The target is a bacterial DUF1801 domain-containing protein.

Target sequence: MKAVAVSVDAYITGFPPATQAVLKQLRSVINTTARQAEEKISYGMPAFILHGKNLLYYAGYKNHVALYAIPNVKEFQKDYSKYKTSGKGTIQFPLDKPLPVTLIKRIVKYRIQQLTPKP

Starting nanobody, numbered sequentially along the chain: QVQLVESGGGSVQAGGSLRLSCAASGQTSSIYWMGWFRQAPGKEREGVAALKTRDGTTYYADSVKGRFTVSLDNAKNTVYLQMNSLKPEDTALYYCAAGKDEGGFGGLREFYDYWGQGTQVTVSA

Here is the predicted structure of the unmutated complex.
């Protein structure tokens, strides 16, 4: 029986080394872009919380990692077309290709704005 | 087209249990995710539990893990939420949701295509 992860570190350690490396990279990009966000486990996977709301979730799979709660807006439509998406706030990044760090940073910054109260 | 009807809500004292049911009808063979959400007065609707219909994999919000269990009866097209050790914080209108997209994440309300009307759960101290 697979144990339920109690921390983000424990979650990542449960994967093969190549997947761990990609998950650590994804985690680092989000952390450094959203420095005020809190990390926790939610729905059995890592989540970032900002202003009491879910900023983003990410997860590891056999052949990809996924990012959840991404913005579904025209600004990203062309960028998302390069990846497998749900059209409902999910995107997948293959493990055998480099993470699109610049795109991920843009996604995080957009989500931060969406969760930040406007004057 | 899929219709979802929740039942089983009610009032209980803290520490009690309730079992919610969500009967699905219509084109249910196209449903890959079933989920439960809840909304307390003055708060945003939040995910509680989700289940993949193909393999039975379950997912839970941190606040309910260990206390709530989601399950599916495929023969009856009915998903259940067994709620144990209830707390006043669990008081909310509970919604059943169904999603047609296998590749999504069942914790996001935007992922779901069909919603029930909700059933009230009230937990008194």
């Amino acid at each position: 029986m697979k144990a339920v992860a109690v921390s983000v570190d424990a979650y990542i350690t449960g994967f093969p080394p190549a997947t761990q490396a990609v998950l650590k990279q994804l985690r680092s990009v989000i952390n450094t872009t959203a420095r005020q966000a809190e990390e926790k486990i939610s729905y059995g996977m890592p989540a970032f919380i900002l202003h009491g709301k879910n900023l983003l979730y990410y997860a590891g799979y056999k052949n990809h990692v996924a990012l959840y709660a991404i913005p579904n807006v025209k600004e990203f439509q062309k960028d998302y077309s390069k990846y497998k998406t749900s059209g409902k706030g999910t995107i997948q990044f293959p493990l055998d290709k480099p993470l699109p760090v610049t795109l991920i940073k843009r996604i995080v910054k957009y989500r931060i704005q969406q969760l930040t109260p406007k004057p | 087209q899929v219709q979802l009807v929740e039942s089983g809500g009610g009032s209980v004292q803290a520490g009690g249990s309730l079992r919610l049911s969500c009967a699905a009808s219509g084109q249910t063979s196209s449903i890959y995710w079933m989920g439960w959400f809840r909304q307390a007065p003055g708060k945003e609707r939040e995910g509680v539990a989700a289940l993949k219909t193909r393999d039975g994999t379950t997912y839970y919000a941190d606040s309910v893990k260990g206390r709530f269990t989601v399950s599916l009866d495929n023969a009856k097209n009915t998903v259940y939420l067994q709620m144990n050790s209830l707390k006043p914080e669990d008081t909310a209108l509970y919604y059943c949701a169904a999603g047609k997209d296998e590749g999504g994440f069942g914790g996001l309300r935007e992922f779901y295509d069909y919603w029930g009307q909700g059933t009230q759960v009230t937990v008194s101290a």

All structures and effects here are computed rather than measured, with each effect resting on how a model scores the predicted interface.

What does Ala50His + Leu108Asn do to the nanobody? These residues sit in CDR2 and CDR3, and their contacts are unknown because the starting design cannot be placed reliably on the target. Predicted binding is weaker. The variant's position is uncertain too, and neither change can be blamed alone.

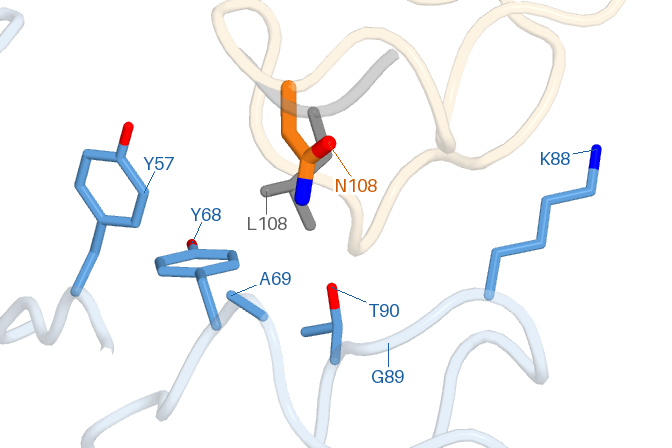
Leu108Asn near target Tyr57 and Tyr68, with the old side chain gray, the new one orange and target residues blue. Each close-up shows one of several predicted models, with close polar atoms joined by dashes; only those that persist from model to model count as bonds in the text.

How does Gly107Trp fare in CDR3? The glycine has no dependable contacts to compare. Adding the large ring is expected to hurt, and without a credible binding mode the cause stays open.

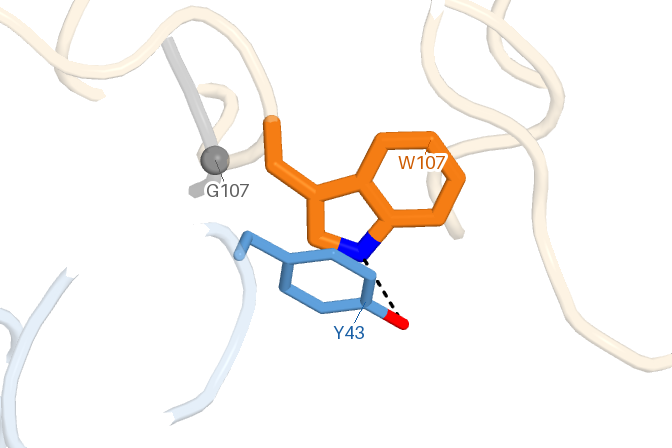
Gly107Trp beside target Tyr43.

What about Tyr59Ser + Phe105Trp, which shrinks a CDR2 aromatic and enlarges one in CDR3? Neither original ring has an established partner. The pair is inferior by the score, and no trustworthy complex emerges to explain why.

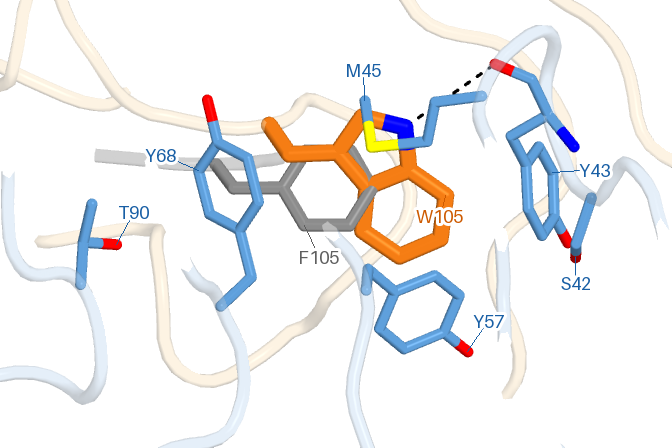
Phe105Trp with target Tyr43, Met45, Tyr57 and Tyr68.

What happens when Glu110Tyr trades a CDR3 charge for a ring? The glutamate's contacts are likewise unknown. This design is predicted to bind more weakly, again with no settled position, so the starting sequence remains the current lead.

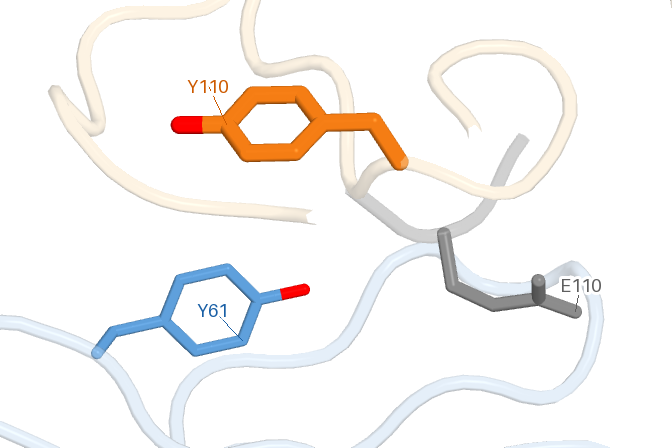
Glu110Tyr near target Tyr61, with the old binder laid onto the new pose.

And Phe105Met on its own? The CDR3 phenylalanine has no assignable contacts. Predicted binding is stronger, and this design becomes the current lead. The nanobody now takes up a defined position, with Met105 nestled against target Tyr43, Met45, Tyr57 and Tyr68. A flexible, nonpolar chain probably fits among those residues more easily than a rigid ring.

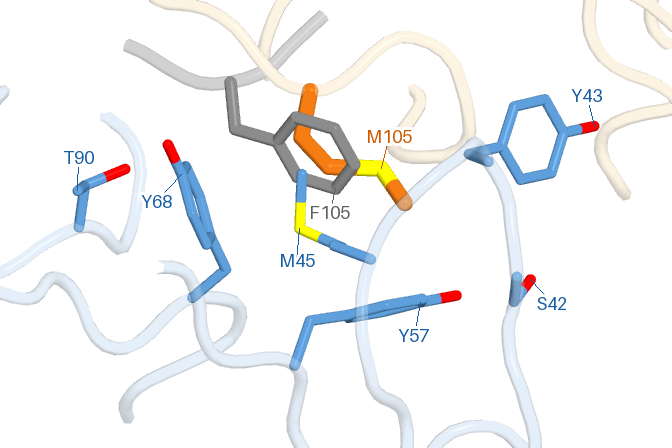
Phe105Met among target Tyr43, Met45, Tyr57 and Tyr68.

What does Gly107Glu do on that background? The glycine only grazes target Tyr43. The change is expected to help and joins the current lead. Glu107 hydrogen bonds to target Ser42 and Tyr57 and rests against Tyr43 and Tyr57, while framework Ala49 gains a backbone hydrogen bond to Tyr43. The target's hydroxyl groups seem to suit a carboxylate, which the earlier tryptophan could not offer.

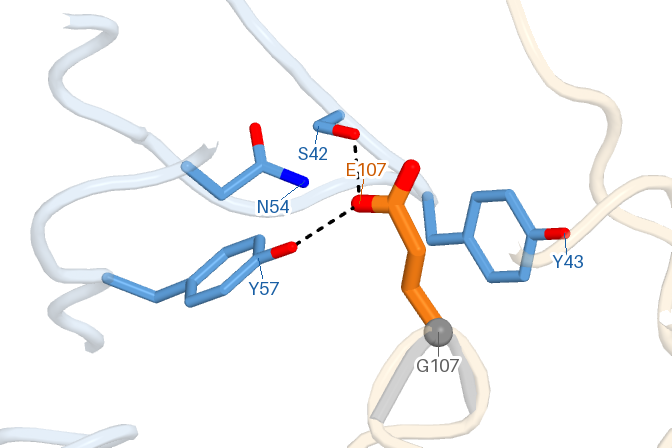
Gly107Glu with target Ser42, Tyr43 and Tyr57.

How about Gly106Ser, one position earlier? This glycine also just brushes target Tyr43. Predicted binding is much weaker, and the binding mode becomes uncertain. So slight a contact does not explain this, though the loop may need a backbone shape that glycine adopts most easily.

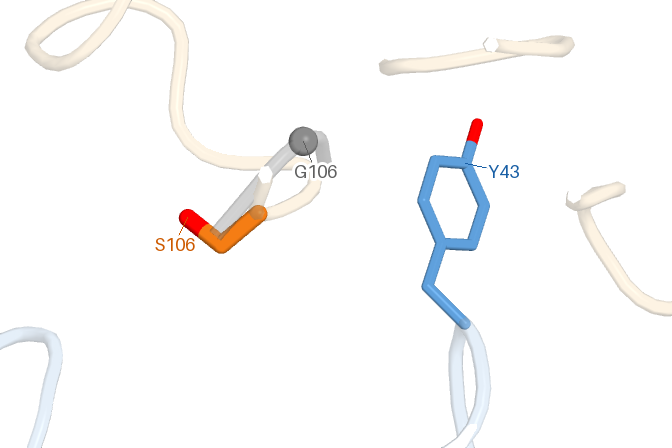
Gly106Ser near target Tyr43, with the variant laid onto the earlier design's pose.

What follows from Phe111Leu? This CDR3 ring lies against target Tyr68 and Lys88. The design is far inferior by the score and can no longer be placed with confidence. At this stage, the nanobody may rely on the broad ring to cover those two side chains.

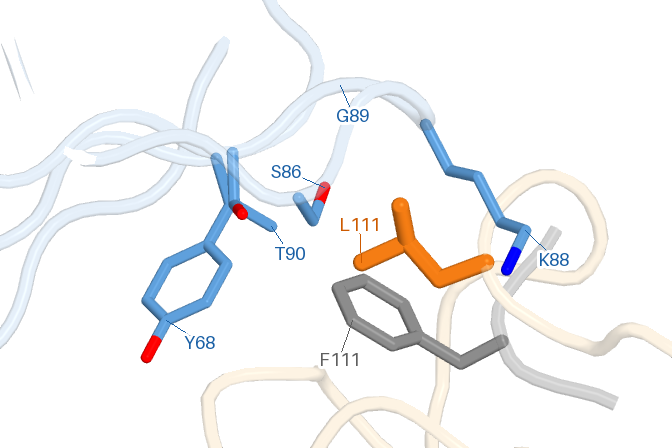
Phe111Leu with target Tyr68, Lys88 and Thr90.

Does Phe111Ile behave differently? It replaces the same ring, in contact with target Tyr68 and Lys88, with another branched shape. It too is predicted to bind much more weakly and has no reliable placement. Hydrophobicity alone apparently cannot stand in for phenylalanine in this background.

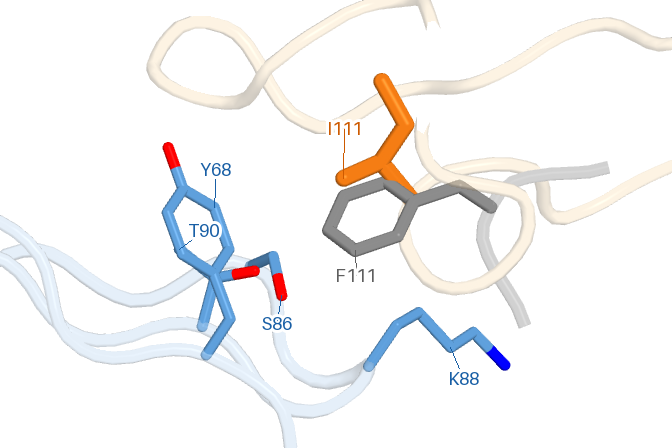
Phe111Ile with target Tyr68, Lys88 and Thr90.

What is the effect of Asp101Ser? This CDR3 aspartate makes only glancing contact with target Lys88. The change is expected to hurt a great deal, and the complex loses its definition. A negative charge near the lysine may matter more than the light contact suggests, since charges attract at a distance.

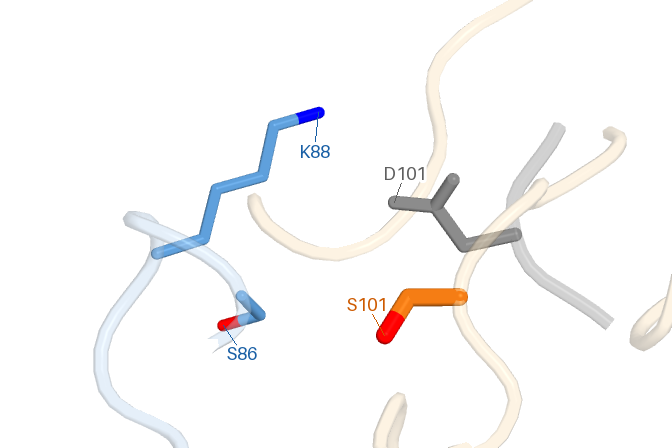
Asp101Ser near target Ser86 and Lys88.

What comes of Gly56Tyr + Gly103Glu? Gly56 in CDR2 skims target Met1, and Gly103 in CDR3 skims target Tyr68. Predicted binding is much stronger, and both changes enter the current lead. Glu103 leans on target Tyr61, hydrogen bonds to His64 and makes a backbone hydrogen bond to Tyr68. Tyr56 finds no consistent partner. The contacts make the glutamate the likelier contributor, but this design cannot separate the two.

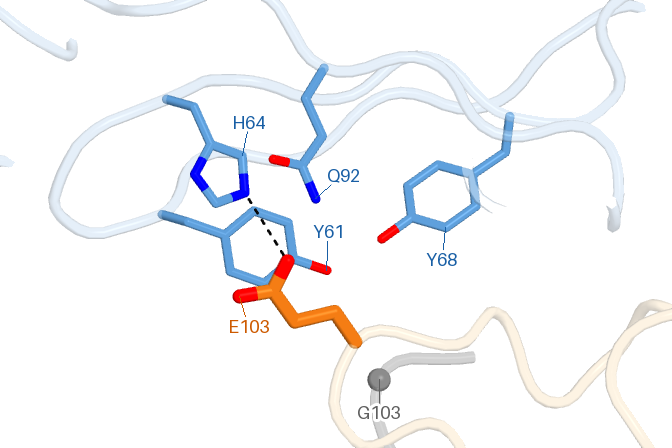
Gly103Glu with target Tyr61, His64 and Tyr68.

Where does Glu103Arg + Glu107Asp take the design? Glu103 engages target Tyr61, His64 and Tyr68, while Glu107 engages Ser42, Tyr43 and Tyr57. The result is far inferior by the score. Asp107 keeps both hydrogen bonds, whereas Arg103 retains only the Tyr61 contact. The nanobody's Asp101 also loses the packing and salt bridge it has with target Lys88 in the current lead. Charge reversal at 103 is the more plausible cause, although the shorter acid at 107 may contribute.

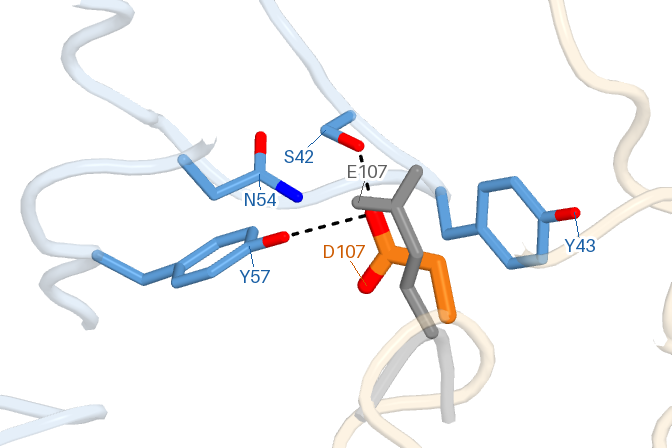
Glu107Asp with target Ser42, Tyr43 and Tyr57.

What about Glu103Asn alone? It puts a shorter, neutral side chain in place of the glutamate touching target Tyr61, His64 and Tyr68. The design is predicted to bind more weakly. Asn103 preserves the Tyr61 packing and the backbone bond to Tyr68, but the His64 bond disappears, as does the hold of nanobody Asp101 on target Lys88. Both replacements at 103 miss His64, suggesting that glutamate's reach and charge suit this spot.

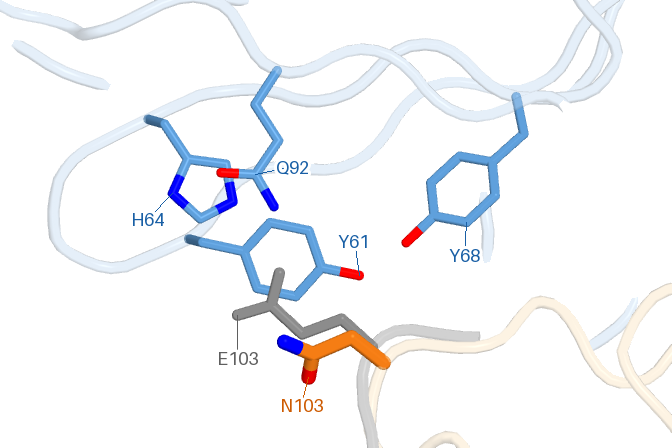
Glu103Asn with target Tyr61, His64 and Tyr68.

How does Phe111Thr compare? In the current lead, the ring rests on target Tyr68, Lys88 and Thr90. Predicted binding is essentially unchanged, and the phenylalanine stays. Thr111 has no lasting target contact, and nanobody Asp101 lets go of Lys88. However, Met105 gains contact with target Ser42, and Glu110 forms a backbone hydrogen bond to Lys88. These gains may compensate, or the interface may depend less on the ring now that Glu103 is present. Leucine and isoleucine were tried in an earlier background, so this does not show that threonine is preferable to them.

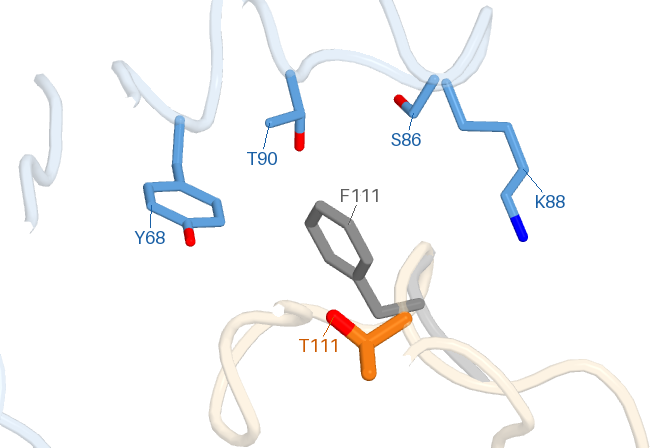
Phe111Thr with target Tyr68, Lys88 and Thr90.

What does Gly104Val do in CDR3? The glycine lightly touches target Met45 and Tyr68. The change is expected to hurt. Val104 merely brushes those residues and Tyr61, while nanobody Met105 gains contact with target Ser42 and Asp101 stops packing against Lys88. These small shifts give no clear explanation, but a branched residue may constrain the loop while adding little useful contact.

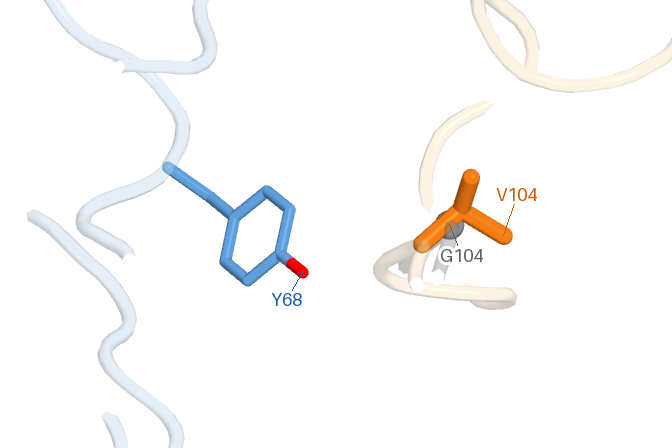
Gly104Val beside target Tyr68.

The best design overall carries Gly56Tyr + Gly103Glu + Phe105Met + Gly107Glu. It is predicted to bind far more tightly than the start, with a confidently modelled interface.

Final sequence: QVQLVESGGGSVQAGGSLRLSCAASGQTSSIYWMGWFRQAPGKEREGVAALKTRDYTTYYADSVKGRFTVSLDNAKNTVYLQMNSLKPEDTALYYCAAGKDEEGMGELREFYDYWGQGTQVTVSA

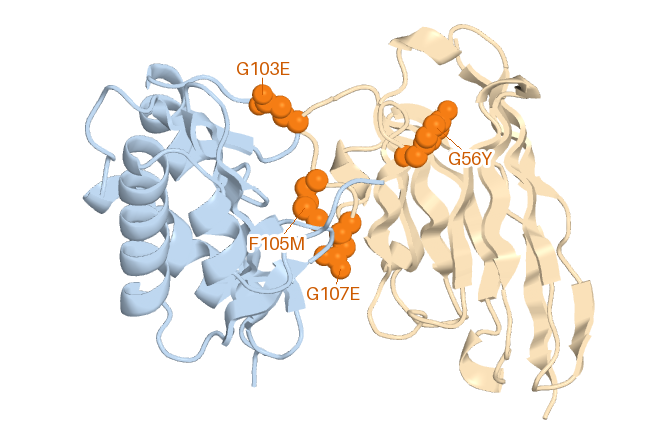
The final complex, with the target pale blue, the nanobody pale orange and side chains that differ from the start as orange spheres.

For this target, the predictions favor a CDR3 that combines flexible nonpolar packing with well-placed acids. Methionine at binder position 105 fits among target Tyr43, Met45, Tyr57 and Tyr68. Glutamate at 107 reaches target Ser42 and Tyr57, and glutamate at 103 reaches His64. Binder Asp101 and Asp113 form salt bridges with target Lys88, while Leu108 covers Tyr57. Phenylalanine is the safest choice at 111, although threonine is tolerated in the final background.

Outside CDR3, binder Val48 and Ala49 make backbone hydrogen bonds to target Tyr43, Ala50 and Tyr59 rest against it, and Asp62 pairs with target Lys40. These supporting roles are modelled but not individually tested, and the value of Tyr56 is unresolved. The predictions favor keeping the binder's glycines at 104 and 106, and avoiding tryptophan at 107, tyrosine at 110, leucine or isoleucine at 111, and loss of the acid at 101 or 103.